Side-chain substitutions in a minibinder against a Helicobacter DUF2018 protein

The starting design was an 80-residue helical minibinder that laid its third helix against a DUF2018 domain-containing protein from Helicobacter.

Target: MDEDFSIEELAQQLVDTLSAALFFAGVKKHKIPQALEAYEKLLDDESFEQNEFYGLDEIIQAIKLLRQRHKEFFV

Starting binder: SEREEFERTARKVLEALAGKSPELAAMFAQLVERLRANGRASPDPALFRIGAKIFARYVKSQVKRGRLESLERLFSRLLQ

Predicted complex (target, then binder):
């Protein structure tokens, strides 16, 4: 019998959920992989590391910054 | 490298947790080992790494917010 929930499944769900958020924020379907990579680099950015919080507001800020830096990913 | 960035983030979270709850730090360390093992086995390791990094950032944020009881409940479920 399988377990109901695992860290492996959570990691996958976090990426799928972020991908859906990017899609509805206007990212072109075929650019989602590139957008995810750019999002990862924003998380590593010193400005984001200085903010120790990571929740709705920070995710929204990250997506806004992604749009500013990578207009080519968006419709 | 992106692996080095994840390891650095995980280390920061472990240090923050150790200062608050050695038991939670030990649980998080076990979860990190599972993420490492499953990242190596994943058909898309880059995407799995992104998810693992997001999880680590979430945990860091919850520690900063003092939500240790919620983290204990979450870690317990994830470790079975």
């Amino acid at each position: 019998m399988d377990e109901d929930f695992s860290i492996e499944e959570l990691a996958q769900q976090l990426v799928d959920t972020l991908s859906a958020a990017l899609f509805f924020a206007g990212v072109k379907k075929h650019k989602i992989p590139q957008a995810l990579e750019a999002y990862e680099k924003l998380l590593d950015d010193e400005s984001f590391e200085q903010n120790e919080f990571y929740g709705l507001d920070e995710i929204i800020q990250a997506i806004k910054l992604l749009r500013q830096r990578h207009k080519e990913f968006f419709v | 490298s992106e692996r080095e960035e994840f390891e650095r983030t995980a280390r920061k979270v472990l240090e923050a947790l150790a200062g608050k709850s050695p038991e939670l730090a030990a649980m998080f360390a076990q979860l990190v080992e599972r993420l490492r093992a499953n990242g190596r086995a994943s058909p898309d390791p880059a995407l799995f790494r992104i998810g693992a990094k997001i999880f680590a950032r979430y945990v860091k944020s919850q520690v900063k917010r003092g939500r240790l009881e919620s983290l204990e409940r979450l870690f317990s479920r994830l470790l079975q």

All structures and binding effects here were computed, not measured, and may be mistaken.

The binder's third helix met the target's hydrophobic L14 and V15, acidic E40 and D44, and aromatic loop residues F53 and Y54. Helices 2 and 4 gathered around target I7, while helix 1 lay beside the acidic patch. Each round altered the parent sequence, meaning the best binder so far.

In round 1, the G51L and S61F variant was predicted to associate far less readily than the parent sequence. G51 had grazed target A11, L14 and V15, and S61 had hydrogen-bonded to the backbone of target Y54. The variant could not be placed reliably, so crowding by either larger side chain was only a possibility.

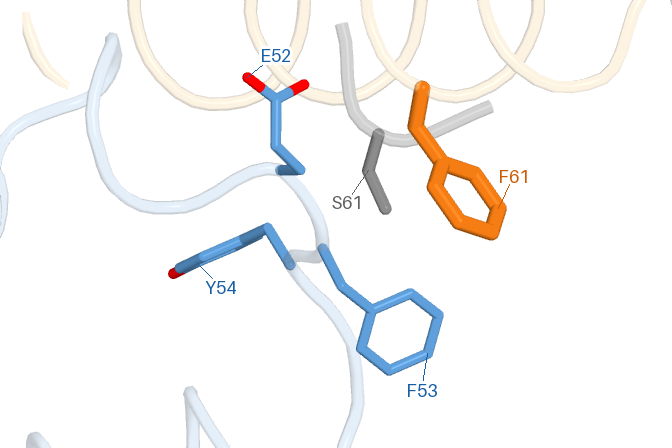
S61F near target E52, F53 and Y54, with the old side chain gray, the new one orange and target residues blue. Only one of the repeated predictions is pictured each time, with dashes for its possible hydrogen bonds; the description keeps to bonds found in a majority of the models.

In round 2, R8L with R65E was predicted to be detrimental to binding. Position 8 lost its faint contact with target E49, while E65 still lay against target F53. Removing two positive charges and adding a negative one may have suited this acidic target poorly.

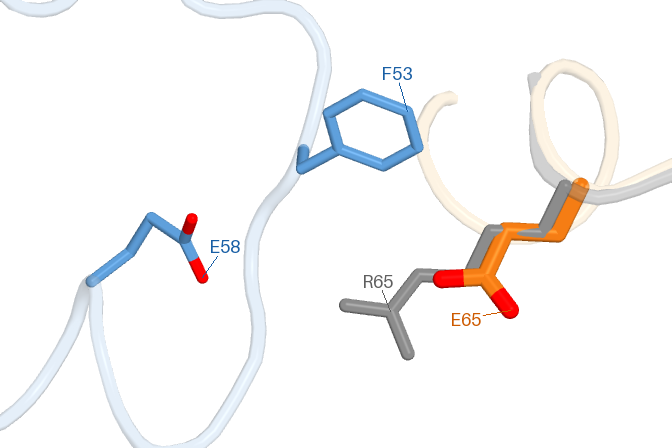
R65E beside target F53 and E58.

For I50T in round 3, the computed verdict was strongly unfavorable. Isoleucine had reached from helix 3 to target V15, L36 and E40, but the smaller, more polar threonine kept only V15. Binder R49 also lost its salt bridge to target E40. The site appeared to need hydrophobic bulk.

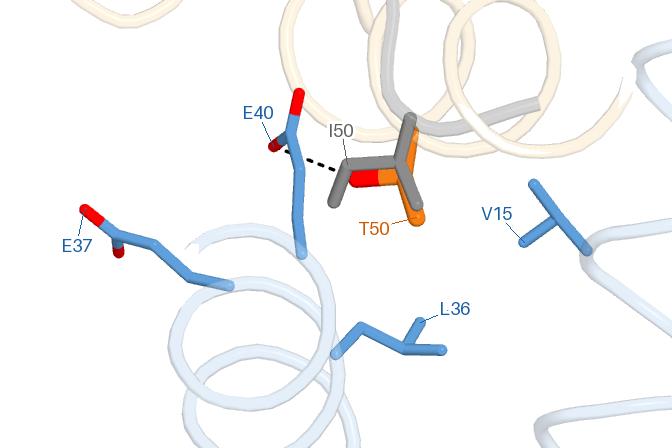
I50T among target V15, L36, E37 and E40.

With I54M and K64E in round 4, engagement was expected to be severely impaired. I54 had rested on target L14, and K64 had paired with target E52. No dependable bound structure emerged; repulsion from the reversed charge was plausible, but inseparable from methionine's effect.

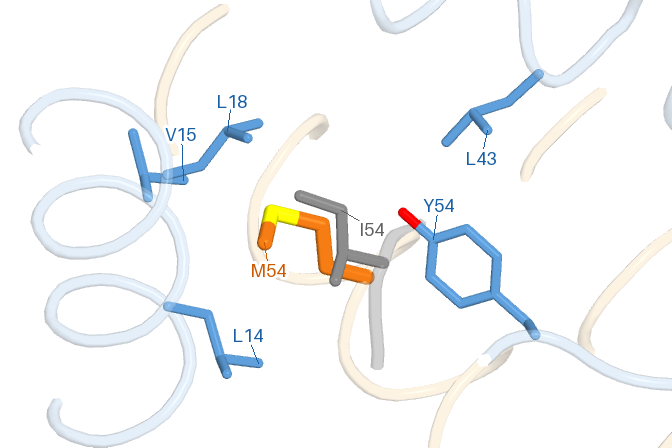
I54M among target L14, L18 and L43.

The E2A variant of round 5 was predicted to associate more readily than its parent. Glutamate on helix 1 had sat near the negative charges of target E40 and D44. Alanine merely brushed target E40, probably relieving repulsion. E2A was carried forward.

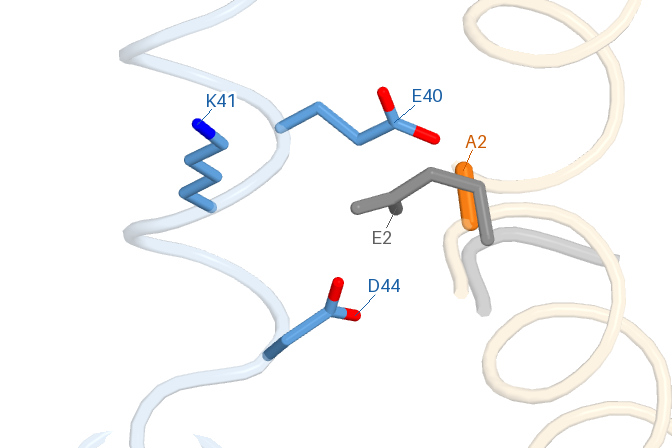
E2A near target E40, K41 and D44.

In round 6, R34M with R65V was predicted to be highly detrimental. The arginines had leaned on target I7 and F53, respectively. Losing their charge or reach may have mattered, but the modelled complex was too uncertain to tell.

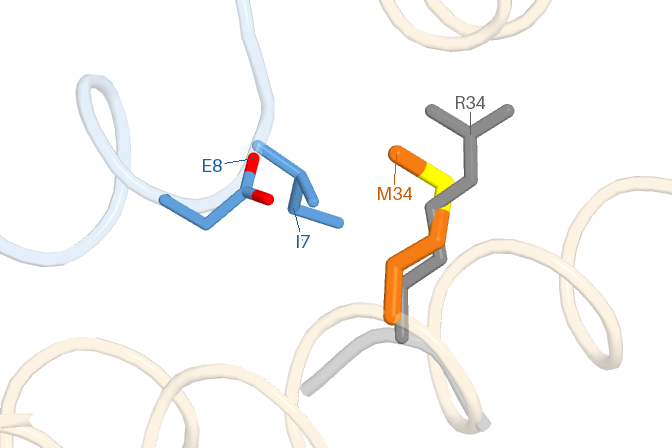
R34M beside target I7 and E8.

The prediction for I54R in round 7 was unfavorable. Arginine kept contact with target L14, hydrogen-bonded to its backbone and reached target L18. Placing a charge among leucines probably cost more than these additions repaid, and binder R49 lost its bridge to target E40.

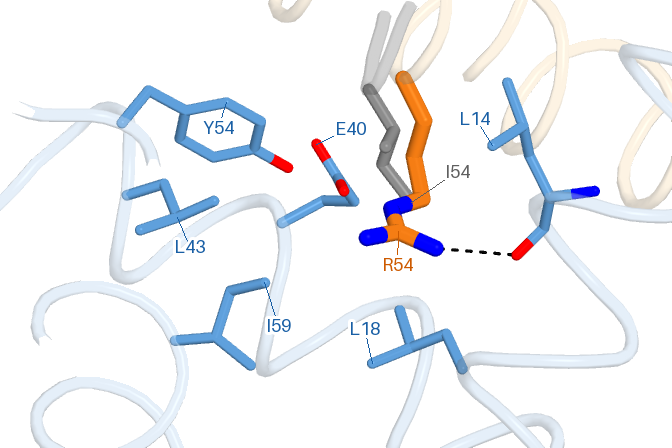
I54R among target L14, L18, L43 and Y54.

With R57Y and S61M in round 8, binding was expected to be greatly weakened. R57 had hydrogen-bonded to the target backbone at L43 and F48, and S61 at Y54. The replacements may have been unable to reproduce those bonds, though no trustworthy arrangement was available to check.

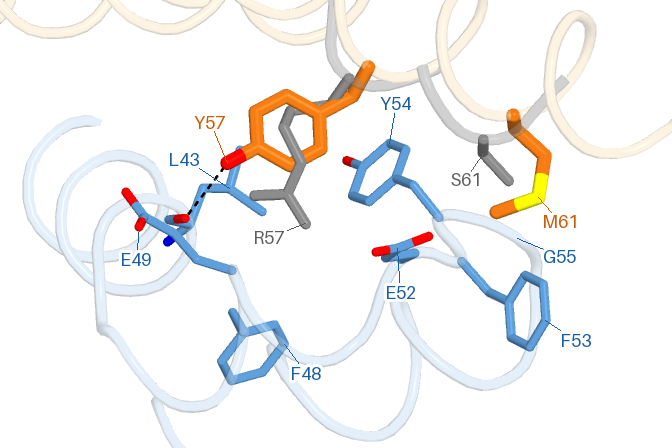
R57Y and S61M near target L43, F48, F53 and Y54.

The R49Y variant of round 9 was predicted to associate far less readily. Arginine had formed a salt bridge with target E40, whereas tyrosine found no lasting partner. Binder K64 also lost its bridge to target E52, suggesting a wider loss of charge pairing.

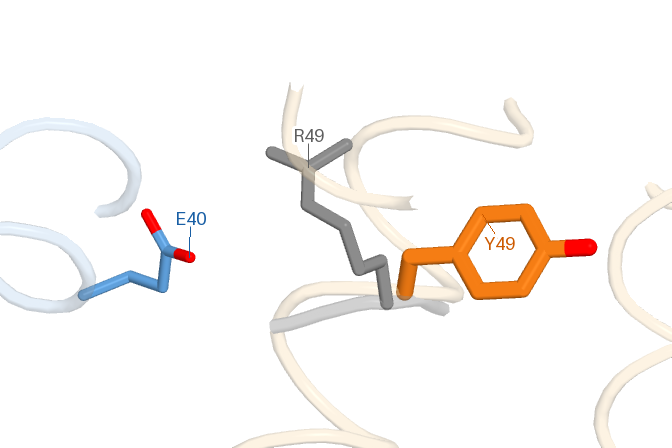
R49Y beside target E40.

In round 10, E5R was predicted to be beneficial. Glutamate on helix 1 had faced like charges at target D44 and E49. Arginine instead formed salt bridges with target E40 and D44, apparently outweighing its proximity to target K41 and the loss of binder R49's bridge. E5R joined E2A in the parent sequence.

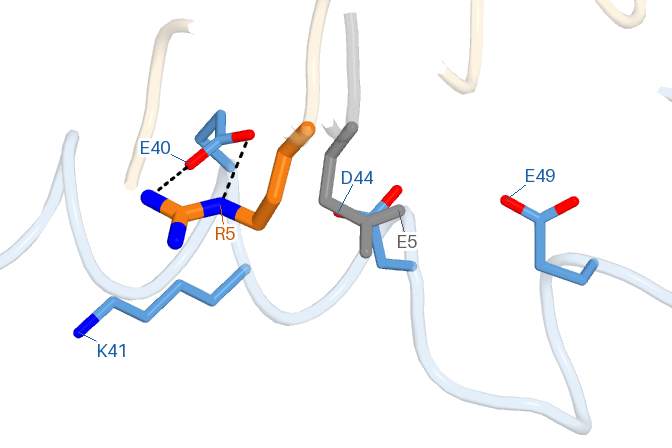
E5R near target E40, K41, D44 and E49.

For R5E with I54L in round 11, the computed verdict was unfavorable. Leucine kept target L14 and added target L18 and Y54, but position 5 traded its salt bridges for like-charge neighbors. Undoing the previous substitution was the likelier cause, and neither change was kept.

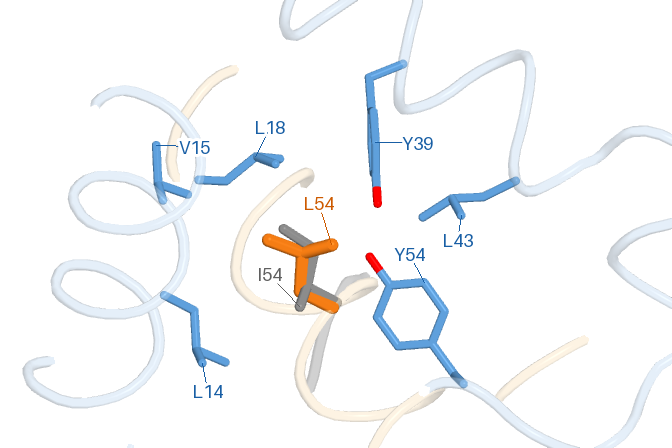
I54L among target L14, L18 and Y54.

With K60R and L74R in round 12, engagement was expected to be roughly preserved. R60 stayed against target E52 and added a salt bridge and backbone hydrogen bond to target E49, while binder R34 lost a bridge to target E8. Position 74, on helix 4, had no persistent contact either way. The parent sequence was retained.

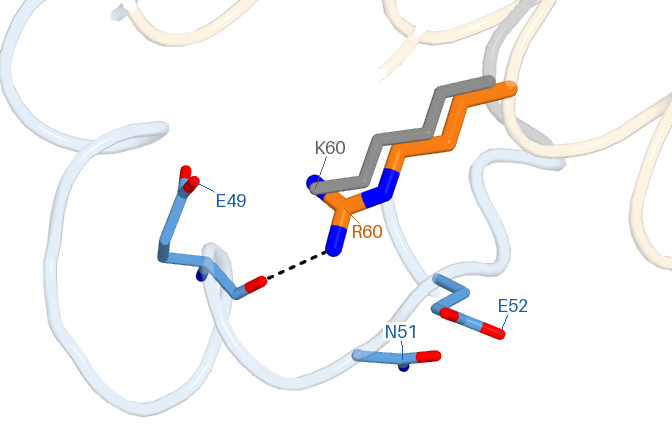
K60R near target E49, N51 and E52.

The F55M variant of round 13 was predicted to associate less readily. Phenylalanine had covered target I7 and L10; methionine touched these plus A11 and L14. A rigid ring may have filled this hydrophobic surface better than a flexible chain with more neighbors.

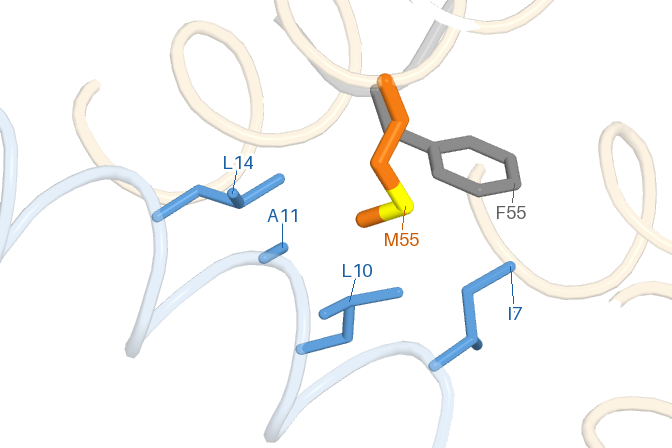
F55M among target I7, L10, A11 and L14.

In round 14, L35F with R65L was predicted to be detrimental. The positions kept their respective partners, target I7 and F53, so local contacts explained little. The lost positive charge, or binder R5's separation from target E40, could have contributed.

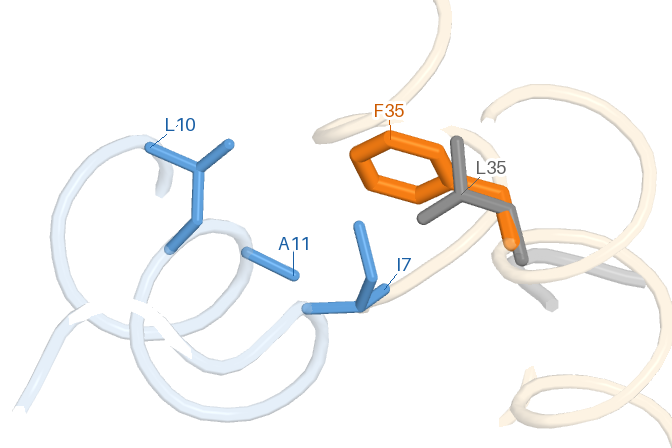
L35F beside target I7, L10 and A11.

The prediction for S61E with L74T in round 15 was strongly unfavorable. E61 retained serine's contacts with target F53 and Y54, including the backbone hydrogen bond, and position 74 remained unengaged. The contacts did not explain so large a drop, although a carboxylate may have been costly against this loop.

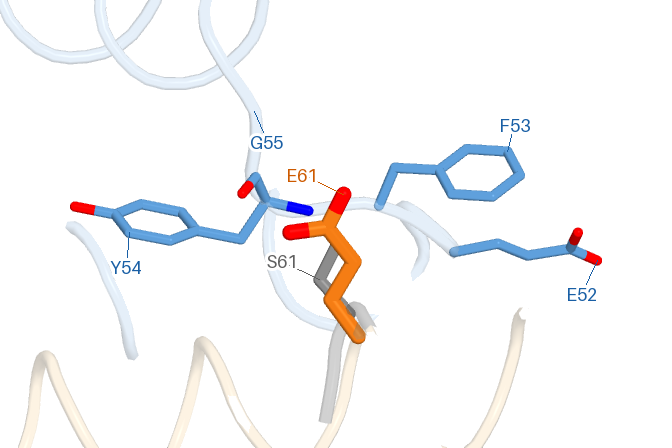
S61E near target E52, F53 and Y54.

With T9D and L47R in round 16, engagement was expected to be enhanced. On helix 3, R47 kept leucine's contact with target V15 and added a salt bridge to target D16 and a hydrogen bond to target S19. T9 had only skimmed target D44, and D9 brought like charge near it and target E49. Arginine looked the likelier contributor, but neither was tested alone. Both were carried forward.

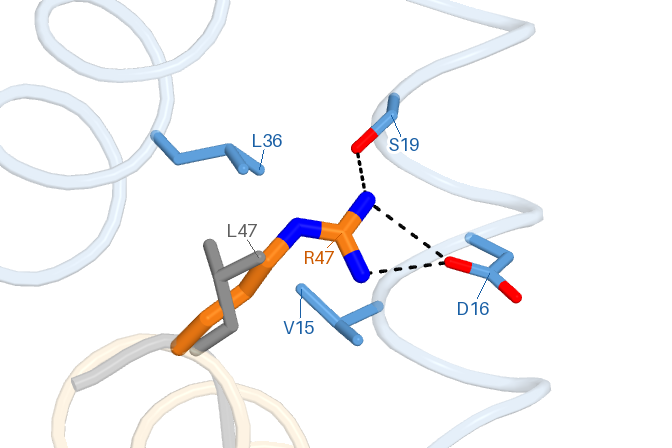
L47R beside target V15, D16 and S19.

The N38A and I54L variant of round 17 was predicted to associate more readily. Alanine on helix 2 gave up a hydrogen bond to target E8, while leucine extended position 54's packing from target L14 to L18. Binder R49 regained its bridge to target E40 as R5 lost its own. Better hydrophobic fit was plausible, though the credit could not be divided. Both were kept.

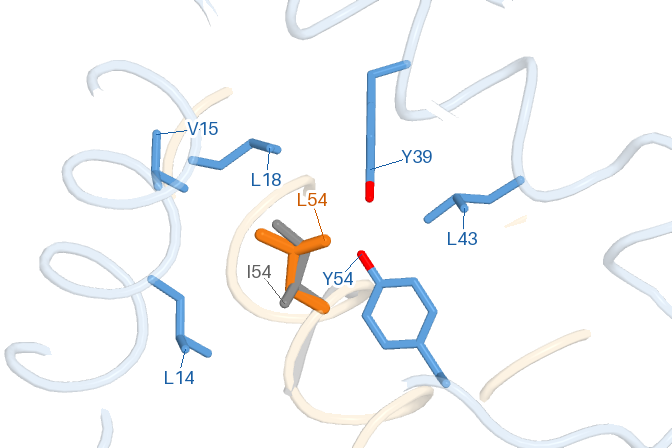
I54L among target L14, V15, L18 and L43.

The best design overall carried E2A, E5R, T9D, N38A, L47R and I54L. It was predicted to bind far better than the start, with a confidently modelled interface.

Final binder: SARERFERDARKVLEALAGKSPELAAMFAQLVERLRAAGRASPDPARFRIGAKLFARYVKSQVKRGRLESLERLFSRLLQ

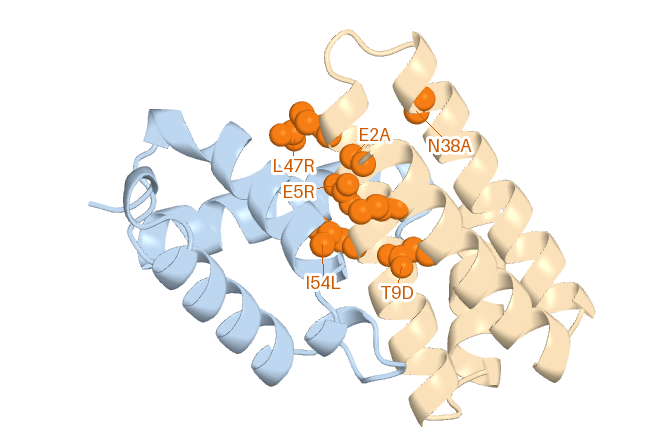
The whole final complex, with the target pale blue, the binder pale orange and side chains that differ from the start as orange spheres.

The predictions favored an interface carried by binder helix 3, with hydrophobic I50, L54 and F55 against the target's nonpolar surface, supported by L31, L35 and L78 around target I7. Threonine at 50, arginine at 54 and methionine at 55 each lowered predicted binding, the latter two despite added contacts.

Around that core, the predictions favored alanine over glutamate at binder position 2 and arginines at 5 and 49 facing the target's acidic patch, with R47 near target D16 supported only as part of a pair. They also favored keeping small G51 and S61, backbone-binding R57 and basic K64 and R65, although these were changed only in pairs. The main things to avoid were lost hydrophobic fit, charge within the nonpolar patch and, with D9 as a tolerated exception, acidic side chains facing the target's own.